Reading a mixed-charge patch on a ferredoxin, one mutation at a time

Some protein surfaces offer a binder one kind of chemistry. This one offers several at once: a few apolar and aromatic side chains on strands, and next to them loops where lysines and acids sit close together. A binder side chain that reaches for a lysine here may also come near an aspartate, and the reverse. The problem is to cover the apolar part while placing each charge beside the right neighbor.

The target is the ferredoxin subunit of a non-heme iron oxygenase from an Anaerolineae bacterium, a kind of protein that passes electrons to its partner oxygenase. The binder is a nanobody. Everything below, structures and outcomes alike, comes from computation; nobody has measured whether any of these designs binds.

Target sequence: MIQRIKVAKVHQVKPGQSRFVQVDGHAVALFNIDGIYFGLDNTCPHSRGPLSEGRLSGNKITCPWHGAQFEVPTGKCLAGPATEDVKTYSVHVENDSIFIEVP

Starting nanobody: QVQLVESGGGLVQAGGSLRLSCAASGSISGFIGMGWYRQAPGKQRELVAAIYNNGQTYYADSVKGRFTISRDNAKNTVYLQMNSLKPGDTAVYYCNLRLRVGDRQYDYWGQGTQVTVSS

The predicted pose of the binder on its target:
């Protein structure tokens, strides 16, 4: 069964910012790209670096450990050393609250 | 066993418009989103626009205000209305469908449709 869990308020994650959130045992990197929120698994598939602590430039997040790059809206791997895509989480905004869907 | 069929590409003069369509057929379960990518010769494929299961849309900065993505849920079809086209929009445009089945996410890609914008 899919759950929608409140993780933040919109003002807590401004455009161009990322935030780590723990959602029912899932470590999620939450991103705000031009007012649109996206969620990715926080663990870089290369060496488990924390994506929420990386550099967000446009719609791309660069892992802070070895520089693997991912397309935030889709989780797709764009540049190594990672070779796998990152899992995505659906993000919803209702009444200025941000919710993430988890299984 | 999902097939994506793109249409609507072609040659157009700068300032003109085109509408791309992408129809998905086969068993669609676990819909996450659909979108359009483009790739010009010698450049990396880039995400142009996407529409998600919650109705939210995303646009690349280079196309905001000129392109509009929409979805007909009954037909499993997405459209990309491209207005005020520029020579820099010239590329092969690919439709992408993302699904989630269990813990796995799957991508499906169309074969691409050429858009050429002449000055």

Residues are counted sequentially along each chain, so the nanobody numbers don't follow an antibody scheme. In the starting model, the binder's Y52 and Y58, both in CDR2, cover the target's F38, and framework residue L47 lies against E71 and P73. Framework K64 pairs with the target's D34. In CDR3, the binder's D107 forms a salt bridge with K76 although D85 is also near, while R100 and Q105 hydrogen-bond to T88. Each trial changes the best design so far, called the parent.

1. Can an aromatic ring stand in for a long, charged side chain at CDR3 position 100, with R100F?

Prediction: R100F is computed to be highly unfavorable, so the starting design remains the parent. R100 hydrogen-bonds to the backbone of the target's T88, even with the like-charged K87 close by. With F100, the model finds no placement it can trust. A likely reason is that phenylalanine cannot supply arginine's hydrogen bond.

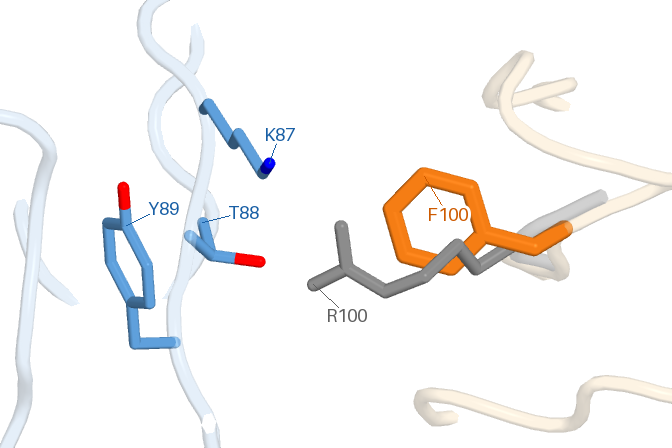
R100F, laid onto the earlier design's pose, with the old side chain gray, the new one orange and the target's K87, T88 and Y89 blue. Here and below, any dashes link polar atoms that lie close in one sampled model; the text follows the consensus of the predictions, so the two can differ.

2. What happens when CDR3 residue Q105 becomes a smaller polar residue, through Q105T?

Prediction: Q105T is predicted to impair binding severely, and the parent is unchanged. Q105 hydrogen-bonds to the target's T88, at both its backbone and its side chain. The model gives no dependable position for T105, so the fate of those bonds can't be read. Threonine is shorter than glutamine, but the contacts alone don't settle why the loss is so large.

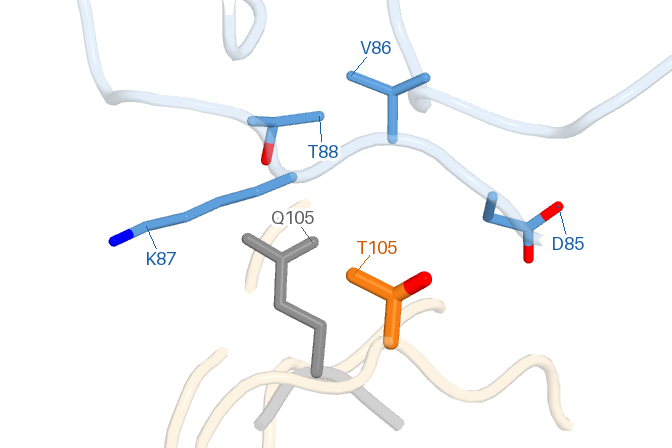
Q105T beside the target's D85, V86, K87 and T88.

3. Does the sign of the charge matter at CDR3 position 104, where R104E swaps a base for an acid?

Prediction: R104E is predicted to be harmful, though less drastically than the two mutations before it, and it is not kept. R104 has no lasting contact with the target in the parent, and the model is unsure where the variant sits. The contacts therefore offer no explanation for this result.

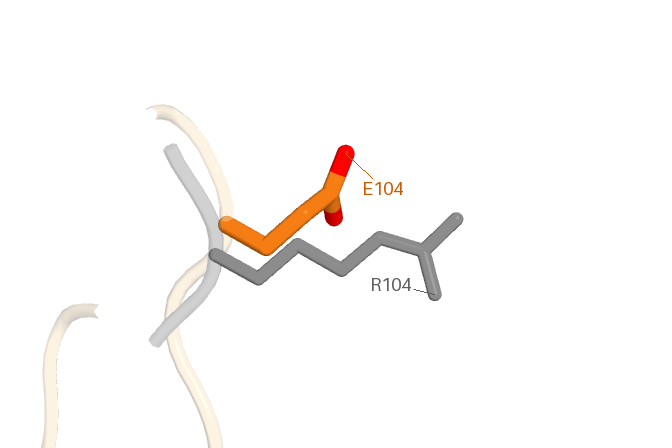
R104E, with no target residue close enough to be drawn.

4. How does the nanobody respond to three mutations at once, F31I in CDR1 plus V101R and Q105D in CDR3?

Prediction: F31I + V101R + Q105D together are computed to be favorable, by a plain margin, and the triple variant becomes the new parent. Neither residue 31 nor residue 101 holds a steady target contact before or after. D105 only grazes T88, where Q105 had hydrogen-bonded. Elsewhere, R100 gains a hydrogen bond to the side chain of T88, and R98 comes near the like-charged K76. These shifts don't clearly explain the gain, and no single mutation can be credited with it.

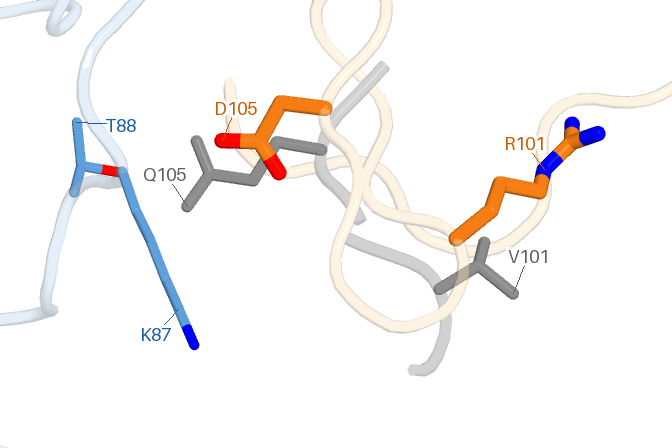
Q105D and V101R near the target's K87 and T88.

5. Would a base serve in place of the acid at CDR3 position 107, as D107K proposes?

Prediction: D107K is computed to be strongly unfavorable, and the parent stands. D107 makes a salt bridge with the target's K76 and tolerates D85 close by. A lysine here reverses the charge, and the model no longer places the nanobody with confidence. Loss of the attraction to K76 is a reasonable inference, even though D85 might have been expected to welcome a base.

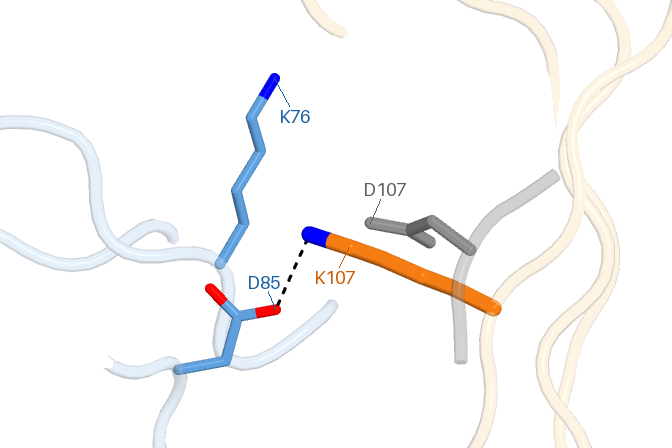
D107K with the target's K76 and D85.

6. Can CDR2 and CDR3 be recharged together, using Y52D + D105E + D107R?

Prediction: Y52D + D105E + D107R is predicted to be very harmful as a set, and none of it is carried forward. In the parent, Y52 lies against the target's F38 and hydrogen-bonds to the backbone of P73, D105 just reaches T88, and D107 pairs with K76. The variant has no reliable modelled placement. Putting a charge against apolar F38 and reversing the one facing K76 may both cost something, but the trial can't separate them.

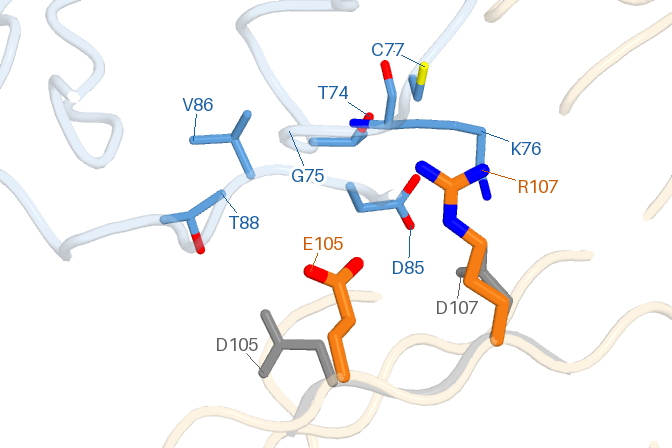
D107R and D105E, laid onto the earlier design's pose, near target residues including K76, D85 and T88.

7. What if three side chains are trimmed or exchanged at once, by Y58T + R98K + D105G?

Prediction: Y58T + R98K + D105G is predicted to impair binding heavily, leaving the parent in place. Y58, in CDR2, covers the target's F38, N59 and P73 and hydrogen-bonds to N59. R98, in CDR3, forms a salt bridge with D85, while D105 has only a marginal contact with T88. The model can't settle how the variant docks. Threonine offers much less surface than tyrosine, which could matter, but the blame can't be assigned within the trio.

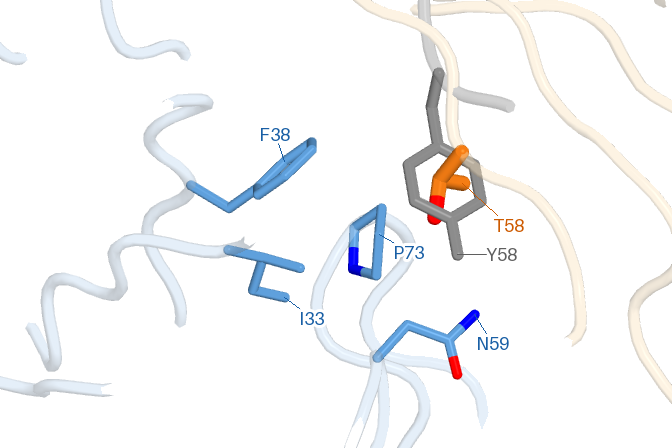
Y58T near the target's I33, F38, N59 and P73.

8. Is histidine an adequate substitute for arginine at CDR3 position 98, in R98H?

Prediction: R98H is computed to be far less favorable than the parent, which is retained. R98 forms a salt bridge with the target's D85 while sitting near K76, a like charge. No trustworthy placement emerges for H98. Histidine is shorter and often uncharged, so a weaker pairing with D85 is the likely problem.

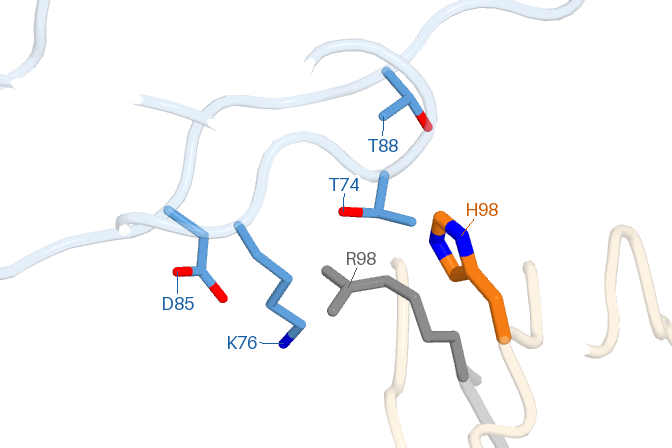
R98H with the target's T74, K76, D85 and T88.

9. Does the hydroxyl group of CDR2 residue Y52 matter, given that Y52F removes only that?

Prediction: Y52F is predicted to improve binding by a large margin, and it joins the parent. Y52 rests on the target's F38 and hydrogen-bonds to the backbone of P73. F52 gives up that bond but now lies against both F38 and P73. The inference is that a fully apolar ring suits this apolar pair better than one carrying a polar group.

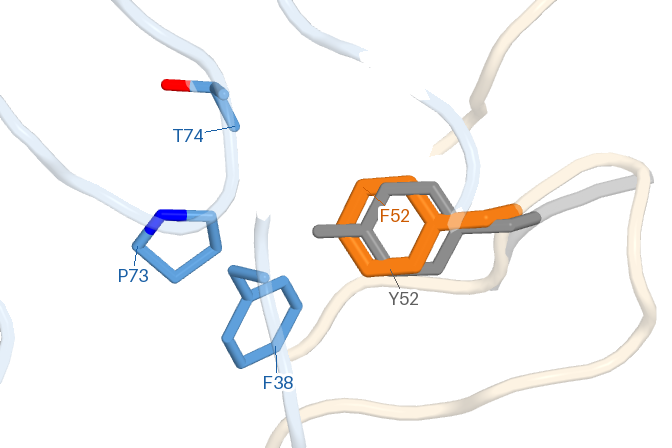
Y52F against the target's F38, P73 and T74.

10. At CDR3 position 98, can one base replace another, as in R98K?

Prediction: R98K is predicted to be harmless, with no meaningful change in either direction, so the parent keeps R98. K98 preserves the salt bridge with the target's D85 and is no longer listed close to K76. Framework residue Y37 loses its packing against K76. Keeping the positive charge probably accounts for the even result.

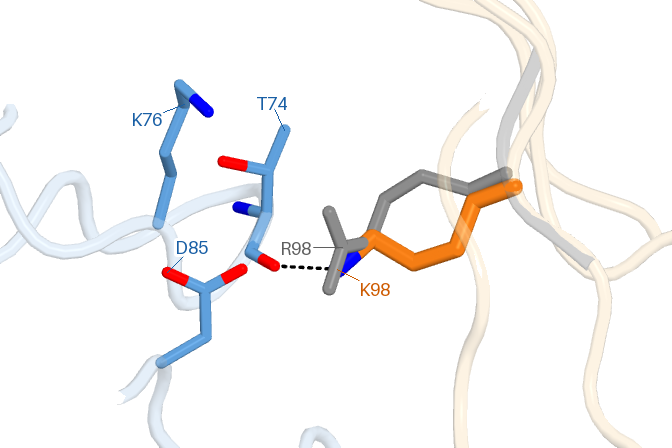
R98K beside the target's T74, K76 and D85.

11. Can CDR3 residue D107 give up its charge but stay polar, through D107Q?

Prediction: D107Q is computed to be unfavorable, a clear step down, and it is not adopted. The salt bridge from D107 to the target's K76 disappears, and Q107 hydrogen-bonds to D85 instead. R98 also moves out of K76's vicinity. The new bond apparently doesn't repay the loss of a charge opposite to that of K76.

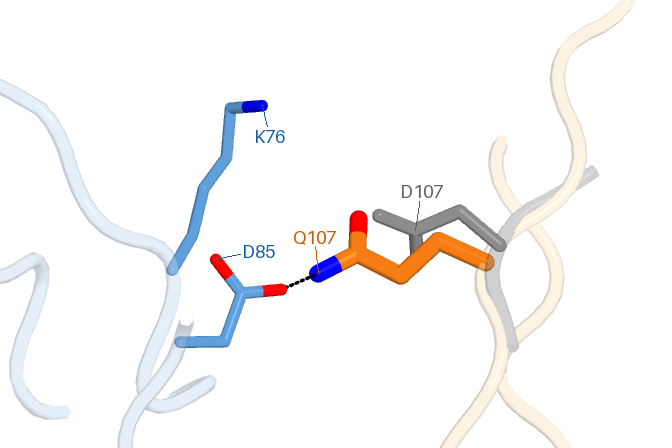
D107Q with the target's K76 and D85.

12. How does CDR1 take an acid in place of an apolar residue, with I32D?

Prediction: I32D is predicted to be severely harmful, and the parent is unchanged. Both I32 and D32 make only slight contact with the target's T88. The one recorded loss is elsewhere, where R100 no longer packs against K87. That seems too little to explain such a large penalty, so the cause stays open.

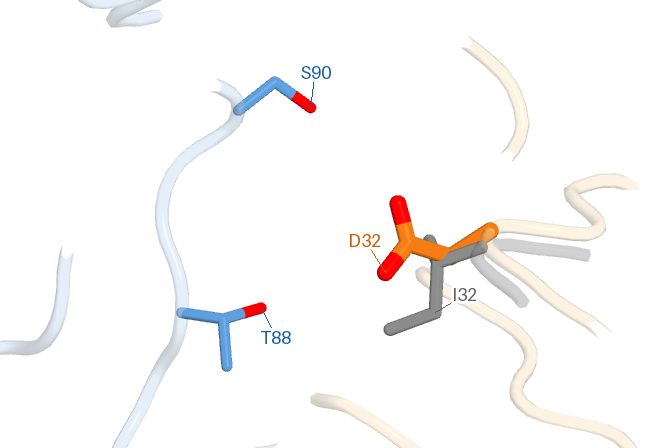
I32D near the target's T88 and S90.

13. Might an apolar side chain do better at CDR3 position 107, as D107L tests?

Prediction: D107L is computed to be much worse than the parent and is set aside. D107's salt bridge with the target's K76 is gone, and L107 makes only a glancing contact with D85. R98 also loses its proximity to K76. Leucine can't offer a charge to either neighbor, which probably explains much of the drop.

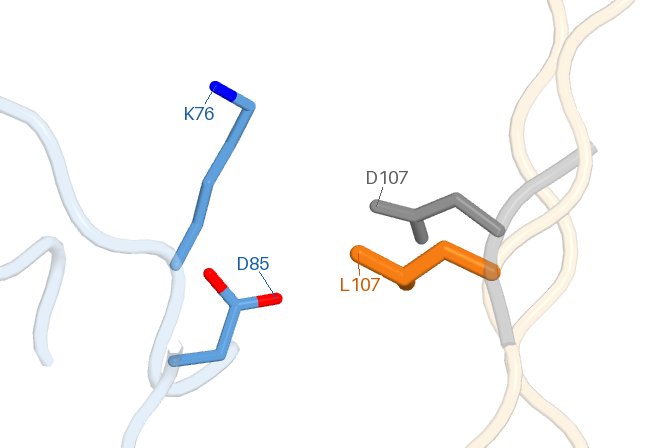
D107L with the target's K76 and D85.

14. Is there room for a larger aromatic group in CDR2, where Q56F replaces a glutamine?

Prediction: Q56F is predicted to impair binding greatly, so Q56 stays in the parent. Q56 lies against the target's I36, an apolar neighbor that might seem to invite phenylalanine. Yet the model reaches no firm placement with F56. The bulk of the ring may be the trouble, but the contacts can't confirm it.

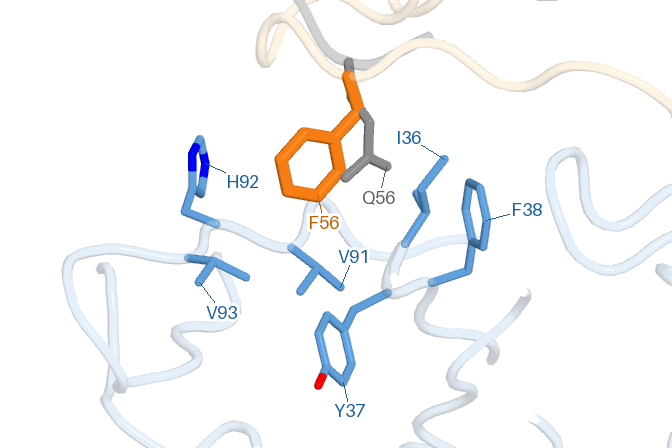
Q56F near target residues including I36, F38 and H92.

15. What does reversing the charge at CDR3 position 100 do, in R100D?

Prediction: R100D is computed to be profoundly unfavorable, and the parent holds. R100 packs along the target's K87 and hydrogen-bonds to both the backbone and side chain of T88. D100 keeps no lasting contact with the target, despite having a charge opposite to K87's. Aspartate is much shorter than arginine, so lost reach is a likely reason.

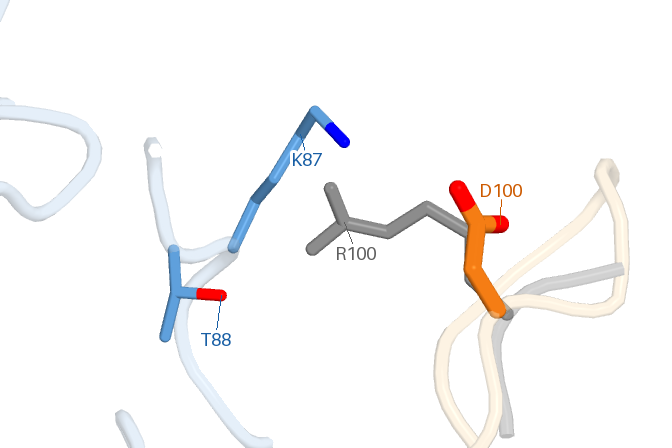
R100D with the target's K87 and T88.

16. Could a neutral, polar residue work at that same position, through R100N?

Prediction: R100N is predicted to be very harmful, and R100 remains in the parent. The packing against the target's K87 and the hydrogen bonds to T88 all vanish, with no steady contact in their place. Asparagine can hydrogen-bond, but it is short, which again points to reach.

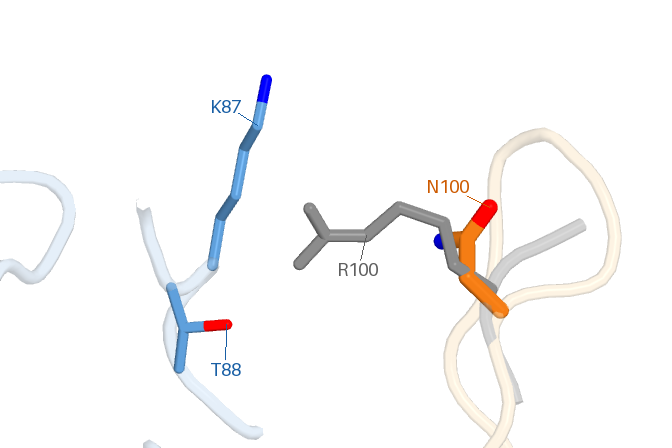
R100N with the target's K87 and T88.

17. What does a ring add where CDR1 has no side chain at all, in G33F?

Prediction: G33F is predicted to improve binding, plainly though not dramatically, and it becomes part of the new parent. G33 has no steady contact with the target, whereas F33 packs against T74. In CDR3, N96 also gains a hydrogen bond to K76. The added surface over T74 is a plausible source of the gain.

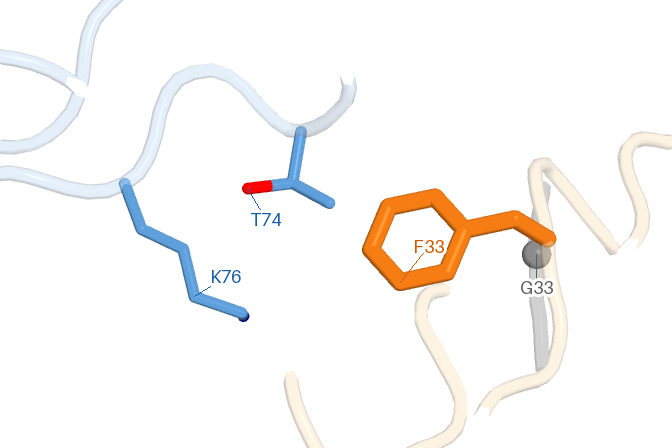
G33F with the target's T74 and K76.

18. Is an amide of nearly the same size enough at CDR3 position 107, with D107N?

Prediction: D107N is computed to be deeply unfavorable, so the parent keeps D107. The salt bridge with the target's K76 is lost, and N107 hardly reaches D85. Because asparagine closely matches aspartate in size, the missing negative charge is the likeliest reason.

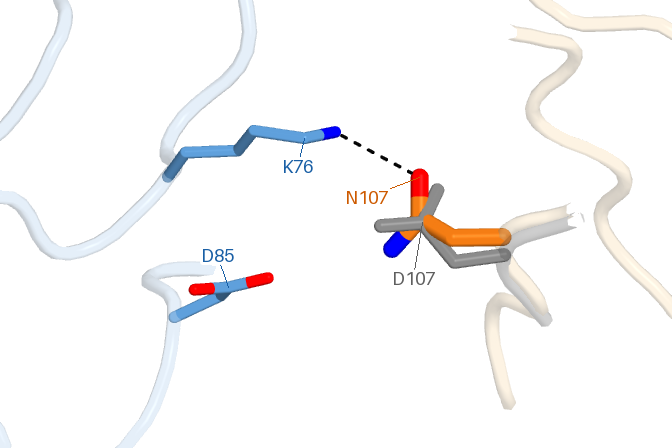
D107N with the target's K76 and D85.

The best design overall is therefore the parent that came out of G33F. It carries F31I, G33F, Y52F, V101R and Q105D, and it is predicted to be far better than the starting nanobody.

Final nanobody: QVQLVESGGGLVQAGGSLRLSCAASGSISGIIFMGWYRQAPGKQRELVAAIFNNGQTYYADSVKGRFTISRDNAKNTVYLQMNSLKPGDTAVYYCNLRLRRGDRDYDYWGQGTQVTVSS

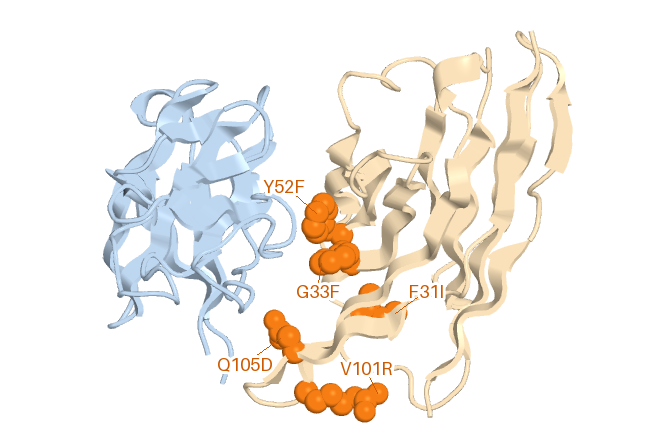
The whole final complex, with the target pale blue, the binder pale orange and the side chains that differ from the start shown as orange spheres.

What this target wants from a binder

The predictions favor matching each part of the patch with its own chemistry. Over the target's F38 and P73, they favor an apolar ring at binder position 52, where phenylalanine is preferred to tyrosine. Y58 covers the same area, but it was changed only alongside other residues, so its importance is likely rather than shown. A ring at position 33, over T74, is also favored.

Among the charged loops, position 107 calls for an acid facing K76. Lysine, glutamine, leucine and asparagine are each predicted to do worse there, even with D85 close by. Position 98 calls for a base that pairs with D85: arginine and lysine come out about equal, while histidine fares badly. Position 100 favors arginine, long enough to reach T88 and lie along K87; phenylalanine, aspartate and asparagine all fail in the model.

Some advice is less certain. Aspartate at 105 belongs to a favorable trio, but its own effect is unknown. The predictions advise against phenylalanine at 56, aspartate at 32 and glutamate at 104, although the contacts don't fully explain why. Framework residues Y37, L47, K64 and W109 also touch the target in the final model, but they were never varied, so their value remains untested.